# Substitutions in a minibinder against a C-GCAxxG-C-C family protein

The target was a C-GCAxxG-C-C family protein from Merdibacter.

Target sequence: MNTNTMATLKEKAAEYYMDGYNCAECILHAANEQWQLGLSEADMRLVSGFGAGMQCGDICGALAASVCVISRKIVRTKAHDCPALQPLVQQMISAFEQAAQARTCARIRPRAFNETTRCLTTVETAADILEQLMHAQEEMDALM

Starting binder sequence: DDDEEDEEMVFEPQAGYYNSVREVKIYIMHALNFLIYNIKALIEELNKEKGPSKRAVRRLTRNIIGTIDMIEAGLKRLKEAEAEEAAQ

All structures and outcomes described here were predicted by computation, and none was measured experimentally.

## 1. Position 11

The first mutant changed F to L at position 11, a binder loop site resting against target Q90. In silico, affinity declined relative to the starting design. Leucine still reached Q90, but binder E7 lost its salt bridge to target R107. The broad ring may have steadied the loop.

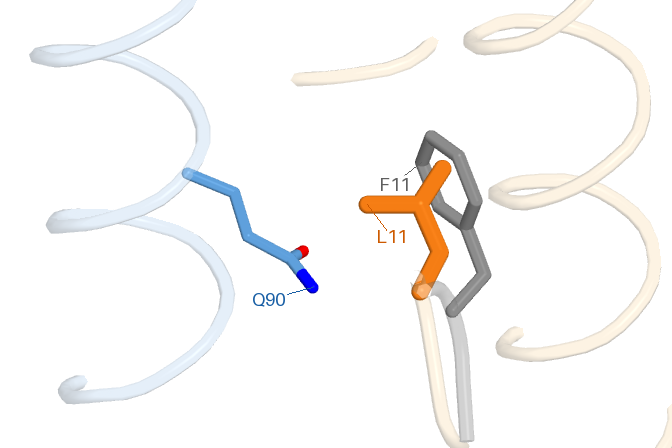
F to L at position 11, with the old side chain gray, the new one orange and target Q90 blue. In every panel, a dashed line is a polar contact in that particular model; a bond that most other predictions lack is treated as absent in the text.

## 2. Position 33

N to I at position 33 replaced a first-helix residue that hydrogen-bonded to target Q91 and touched M140. The predicted interaction lost much of its strength. No reliable pose emerged, possibly because isoleucine cannot supply that hydrogen bond.

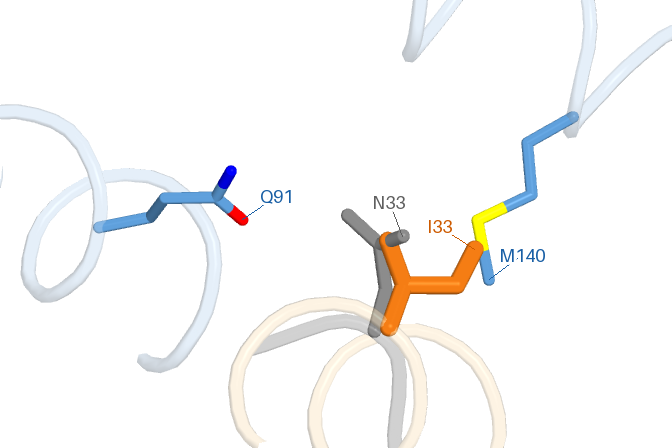
N to I at position 33, overlaid on the earlier pose beside target Q91 and M140.

## 3. Position 37

Y to W at position 37 enlarged a first-helix ring lying against target Q91, S94 and A95. The substitution raised predicted affinity and was carried forward. Tryptophan met the same residues, probably covering this helical surface more fully.

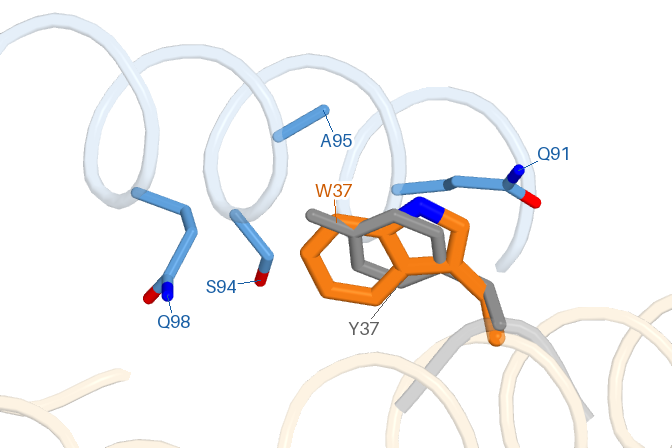
Y to W at position 37, with target Q91, S94, A95 and Q98.

## 4. Positions 15, 29 and 63

This mutant combined A to S at position 15, M to F at position 29 and N to D at position 63. Binder A15 had no steady partner, M29 touched target M144, and N63 hydrogen-bonded to target S94. With these installed, the design was an inferior binder in the model.

F29 added contact with target M140, but D63, though still bonded to S94, lay near target E97. Repulsion between these acids may have contributed, although no substitution was tested alone.

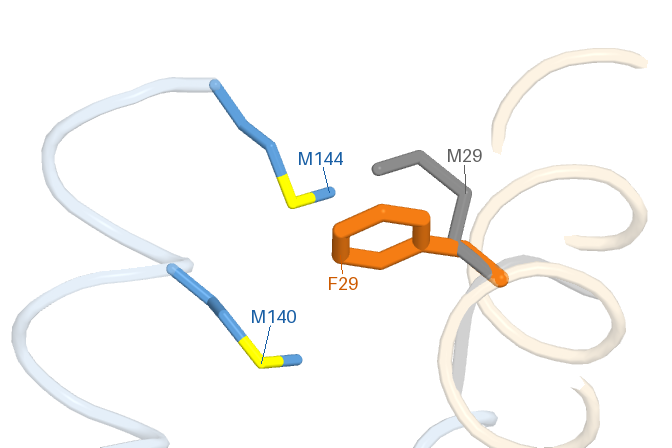
M to F at position 29, with target M140 and M144.

## 5. Position 30

H to Y at position 30 altered a first-helix residue nestled against target A84, P87, L88 and M140. The result was an improvement in predicted binding, and the substitution was kept. Tyrosine retained those contacts and hydrogen-bonded to target Q137 and D141, suggesting that its longer reach brought a hydroxyl to polar partners beyond the nonpolar patch.

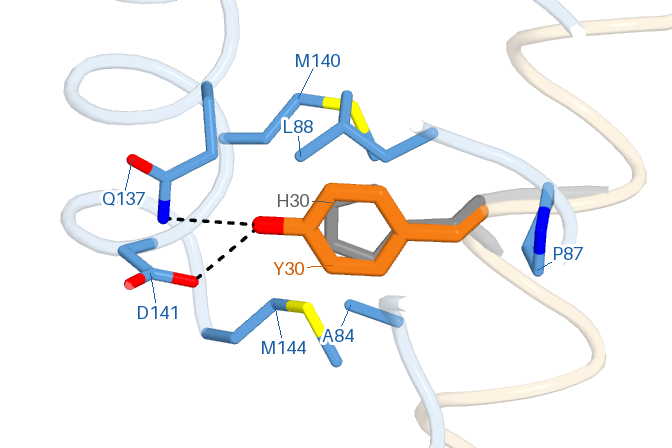
H to Y at position 30, with target A84, P87, L88, Q137, M140 and D141.

## 6. Position 11

F to L at position 11, against target Q90, was tried with binder Y30 and W37 present. Computed affinity fell below that of the best design so far. Leucine still touched Q90, but binder E8 and V10 lost backbone hydrogen bonds to the target, suggesting a loosened loop.

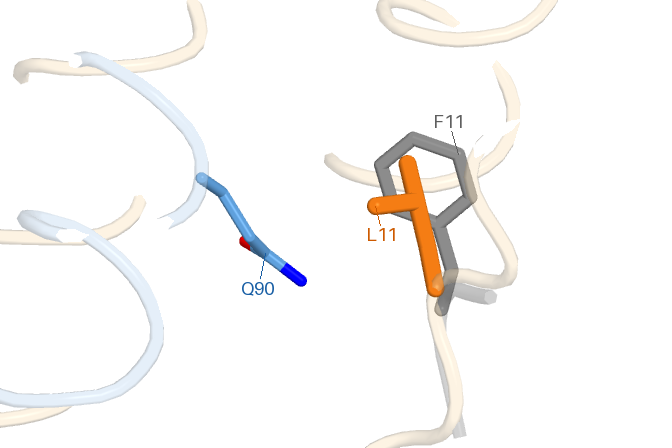
F to L at position 11, with target Q90.

## 7. Position 17

Y to F at position 17 removed the hydroxyl from a loop ring touching target H80. The modelled interaction kept its strength, and the substitution was not adopted. Phenylalanine also touched H80, so the hydroxyl appeared dispensable.

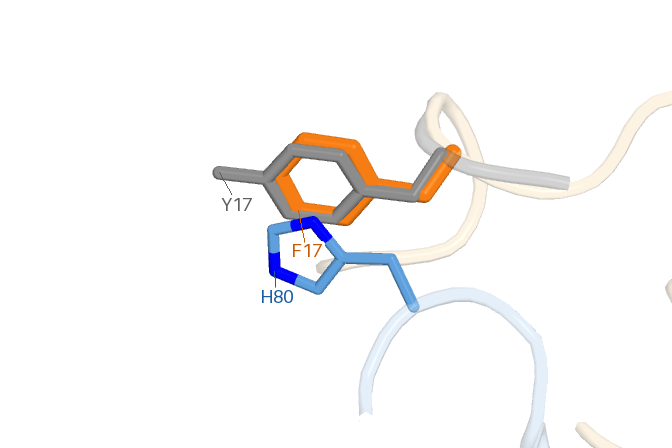
Y to F at position 17, with target H80.

## 8. Position 22

R to L at position 22 replaced a first-helix residue without a steady target partner. Introducing it sharply lowered predicted affinity and left no dependable pose. Direct contacts did not explain the loss.

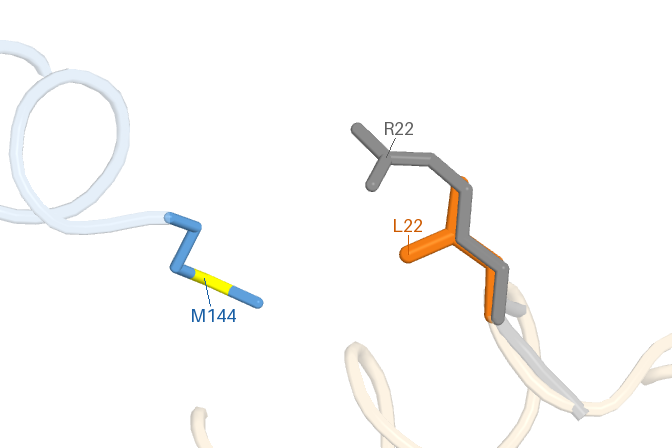
R to L at position 22, overlaid on the earlier pose with target M144.

## 9. Position 23

E to P at position 23 removed a negative charge near target D81. With proline installed, the design was predicted to be a far poorer binder. Proline only grazed target P83, and binder E8, V10 and Q14 lost contacts. Lacking a backbone amide hydrogen, proline may have distorted the first helix, outweighing any relief from repulsion.

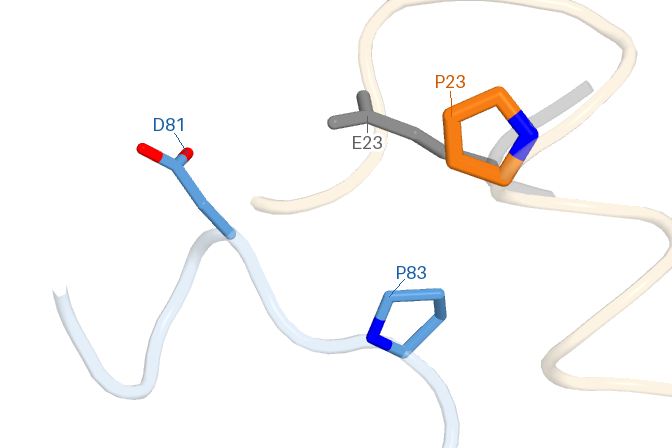
E to P at position 23, with target D81 and P83.

## 10. Positions 34, 56 and 70

F to L at position 34 came with A to L at position 56 and M to R at position 70. Binder F34 lay against target Q90, Q91 and S94, A56 grazed Q98, and M70 touched Q86 and Q90. What followed was a steep decline in predicted binding.

L34 exchanged target S94 for P87, L56 reached E97 and Q101, and R70 hydrogen-bonded to Q90. New salt bridges formed to target E97, but binder M9 lost its packing. Disturbed packing may have outweighed the polar gains, though no single substitution could be blamed.

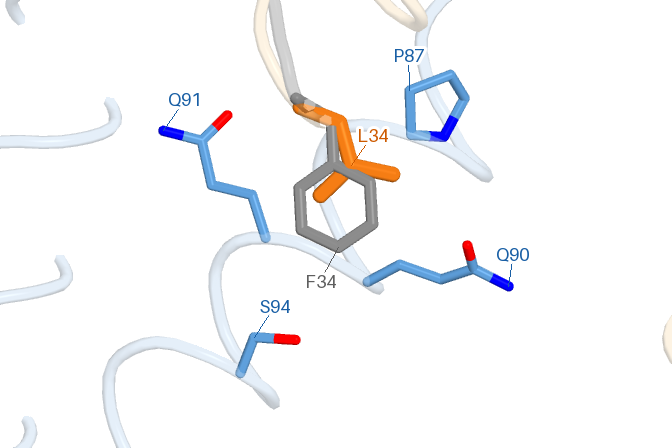
F to L at position 34, with target P87, Q90, Q91 and S94.

## 11. Position 6

D to L at position 6 replaced a loop acid that brushed target R107. In silico, affinity was on par with the best design so far, which was retained. Leucine found no steady partner, and contact gains and losses elsewhere may have balanced out.

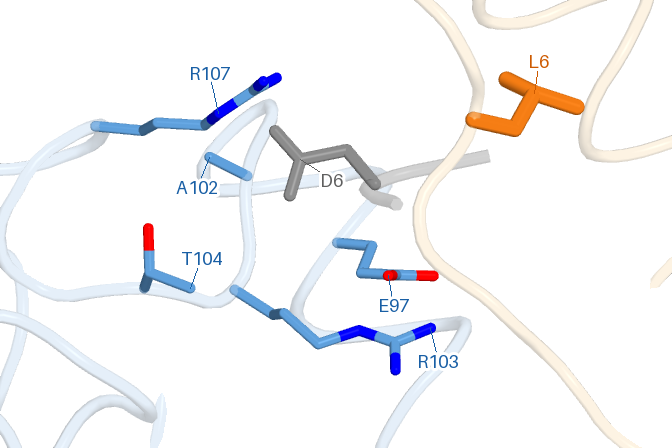
D to L at position 6, with target E97, R103 and R107.

## 12. Position 17

Y to Q at position 17 exchanged the ring against target H80 for an amide. The predicted interaction held its strength, and tyrosine stayed. Glutamine touched and hydrogen-bonded to H80 while binder Y18 lost contact with it, perhaps an even trade.

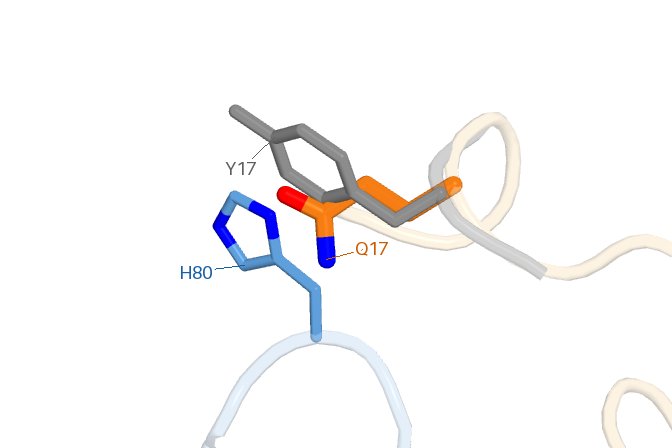
Y to Q at position 17, with target H80.

## 13. Position 2

D to E at position 2 lengthened a loop acid with no lasting target contact. The substitution left predicted affinity about the same and was not kept. Glutamate also lacked a partner, which probably explained its neutrality.

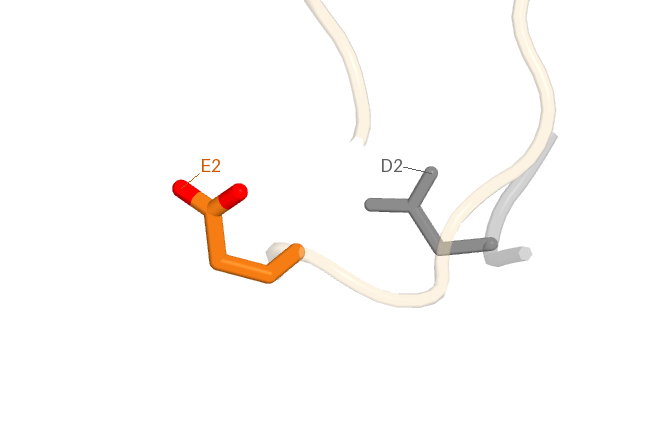
D to E at position 2, with the old binder overlaid on the new pose and no target residue nearby.

## 14. Positions 17, 18 and 37

This mutant carried Y to A at position 17, Y to R at position 18 and W to Y at position 37. Both loop tyrosines touched target H80, and Y18 also met C82 and P83, hydrogen-bonding to the C82 backbone. Binder W37 covered target Q91, S94 and A95.

With all three installed, the design was a far inferior binder in the model, without a credible pose. Reversing the gain at position 37 while removing two loop rings plausibly weakened separate patches at once.

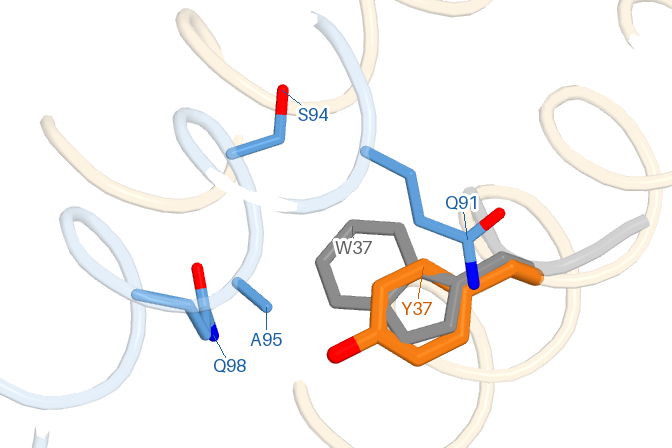
W to Y at position 37, overlaid on the earlier pose with target Q91, S94, A95 and Q98.

## 15. Position 8

E to L at position 8 changed a loop residue whose backbone hydrogen-bonded to target R103. The result was a decline in computed binding. Leucine merely skimmed R103, and binder V10, Y18 and Y30 each lost a hydrogen bond. Glutamate may have helped position the loop near the positive arginine.

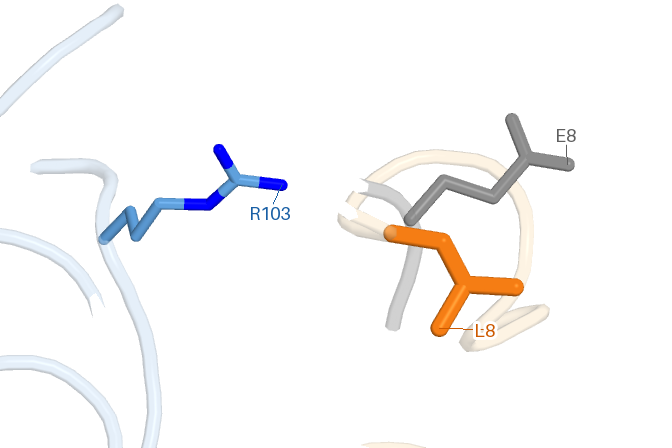
E to L at position 8, with target R103.

## 16. Positions 17, 18 and 31

Y to Q at position 17 joined Y to F at position 18 and A to S at position 31. Binder Y17 touched target H80, Y18 engaged H80, C82 and P83, and A31 grazed P87. In silico, affinity improved over the best design so far, and all three were carried forward.

Q17 kept H80, F18 packed against C82 and P83 without the former hydrogen bond, and S31 still grazed P87. Glutamine alone had been neutral, pointing to the other substitutions or the combination, but the contacts revealed no clear cause.

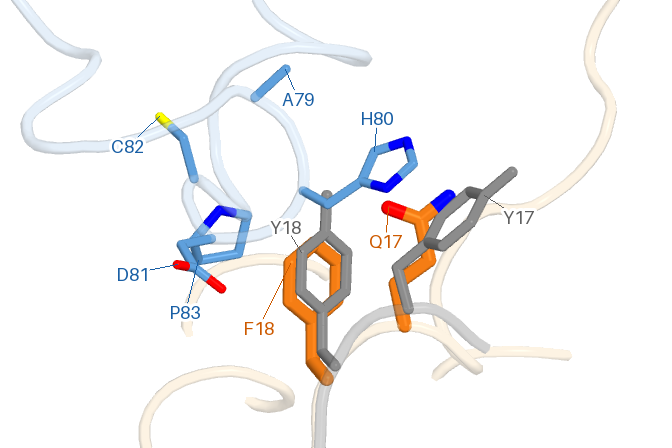
Y to F at position 18 and Y to Q at position 17, with target H80, C82 and P83.

## 17. Position 70

M to G at position 70 removed a second-helix side chain spanning target Q86, P87 and Q90. The modelled interaction lost strength. Glycine made no steady contact, and binder V10 and Y27 lost hydrogen bonds to the target. Lost packing and a more flexible helix were both plausible causes.

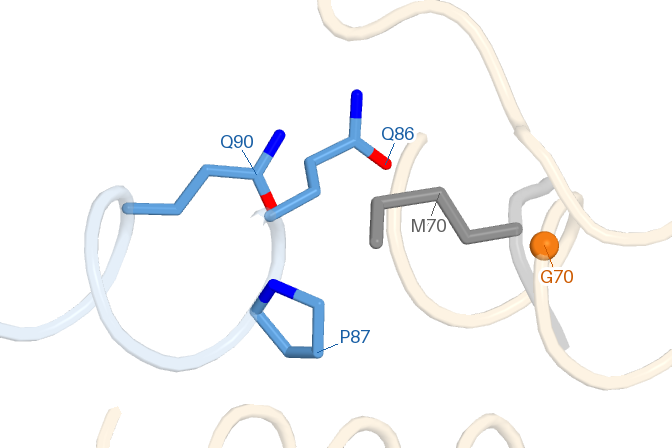
M to G at position 70, with target Q86, P87 and Q90.

## 18. Positions 10, 30 and 60

V to I at position 10 accompanied Y to F at position 30 and L to F at position 60. Binder V10 made a backbone hydrogen bond to target Q90, Y30 bonded to D141 and the Q137 backbone, and L60 brushed Q98. Introducing the three greatly lowered predicted affinity and left the pose uncertain. Losing the Y30 hydroxyl was a plausible cause, but its effect was not isolated.

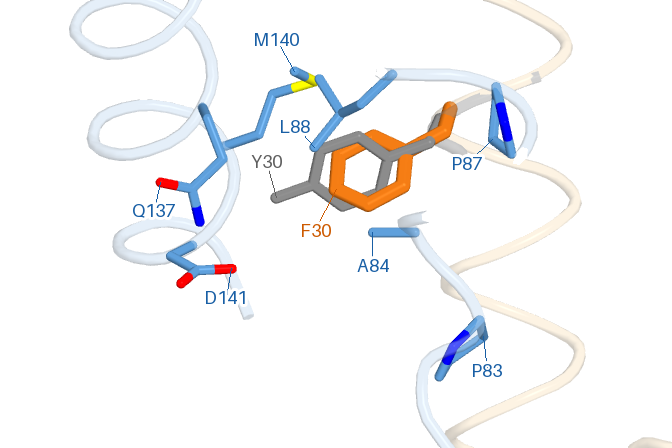
Y to F at position 30, overlaid on the earlier pose with target P87, Q137, M140 and D141.

## 19. Position 11

F to L at position 11 again replaced the ring against target Q90. With leucine installed, the design was predicted to bind less well than the best design so far. The Q90 packing survived, but binder V10 lost its backbone hydrogen bond there, again suggesting that the ring supported the loop.

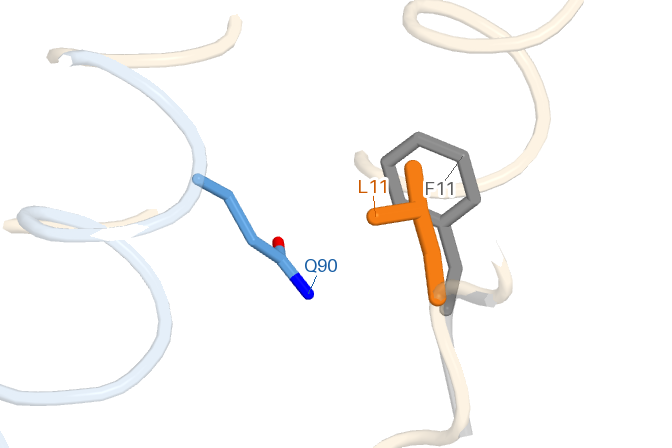
F to L at position 11, with target Q90.

## The resulting design

Mutant 16 was the best overall, with predicted binding far better than at the start. It carried the new residues Q17, F18, Y30, S31 and W37.

Final sequence: DDDEEDEEMVFEPQAGQFNSVREVKIYIMYSLNFLIWNIKALIEELNKEKGPSKRAVRRLTRNIIGTIDMIEAGLKRLKEAEAEEAAQ

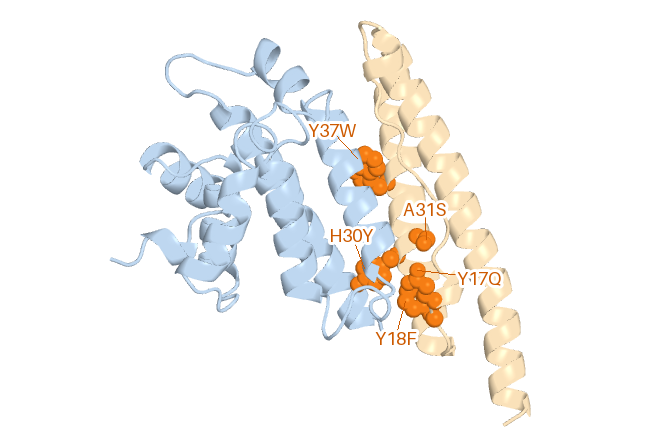
The final complex, with the target pale blue, the binder pale orange and the substituted side chains as orange spheres.

## What this target wants from a binder

The predictions favored large aromatic side chains on the binder's first helix: tryptophan at position 37 over target Q91, S94 and A95, and tyrosine at position 30, pairing nonpolar packing with hydrogen bonds to target Q137 and D141. They also favored keeping the polar amide of binder N33, the ring of F11 and the long nonpolar chain of M70. Position 17 accepted a ring or an amide, while F18 and S31 were supported only in combination.

The predictions disfavored leucine at binder positions 8, 11 and 22, proline at 23, isoleucine at 33 and glycine at 70. Less certainly, since the evidence came from combined substitutions, they argued against an acid at position 63 near target E97, and against losing the hydroxyl at 30 or the rings at 18 and 34.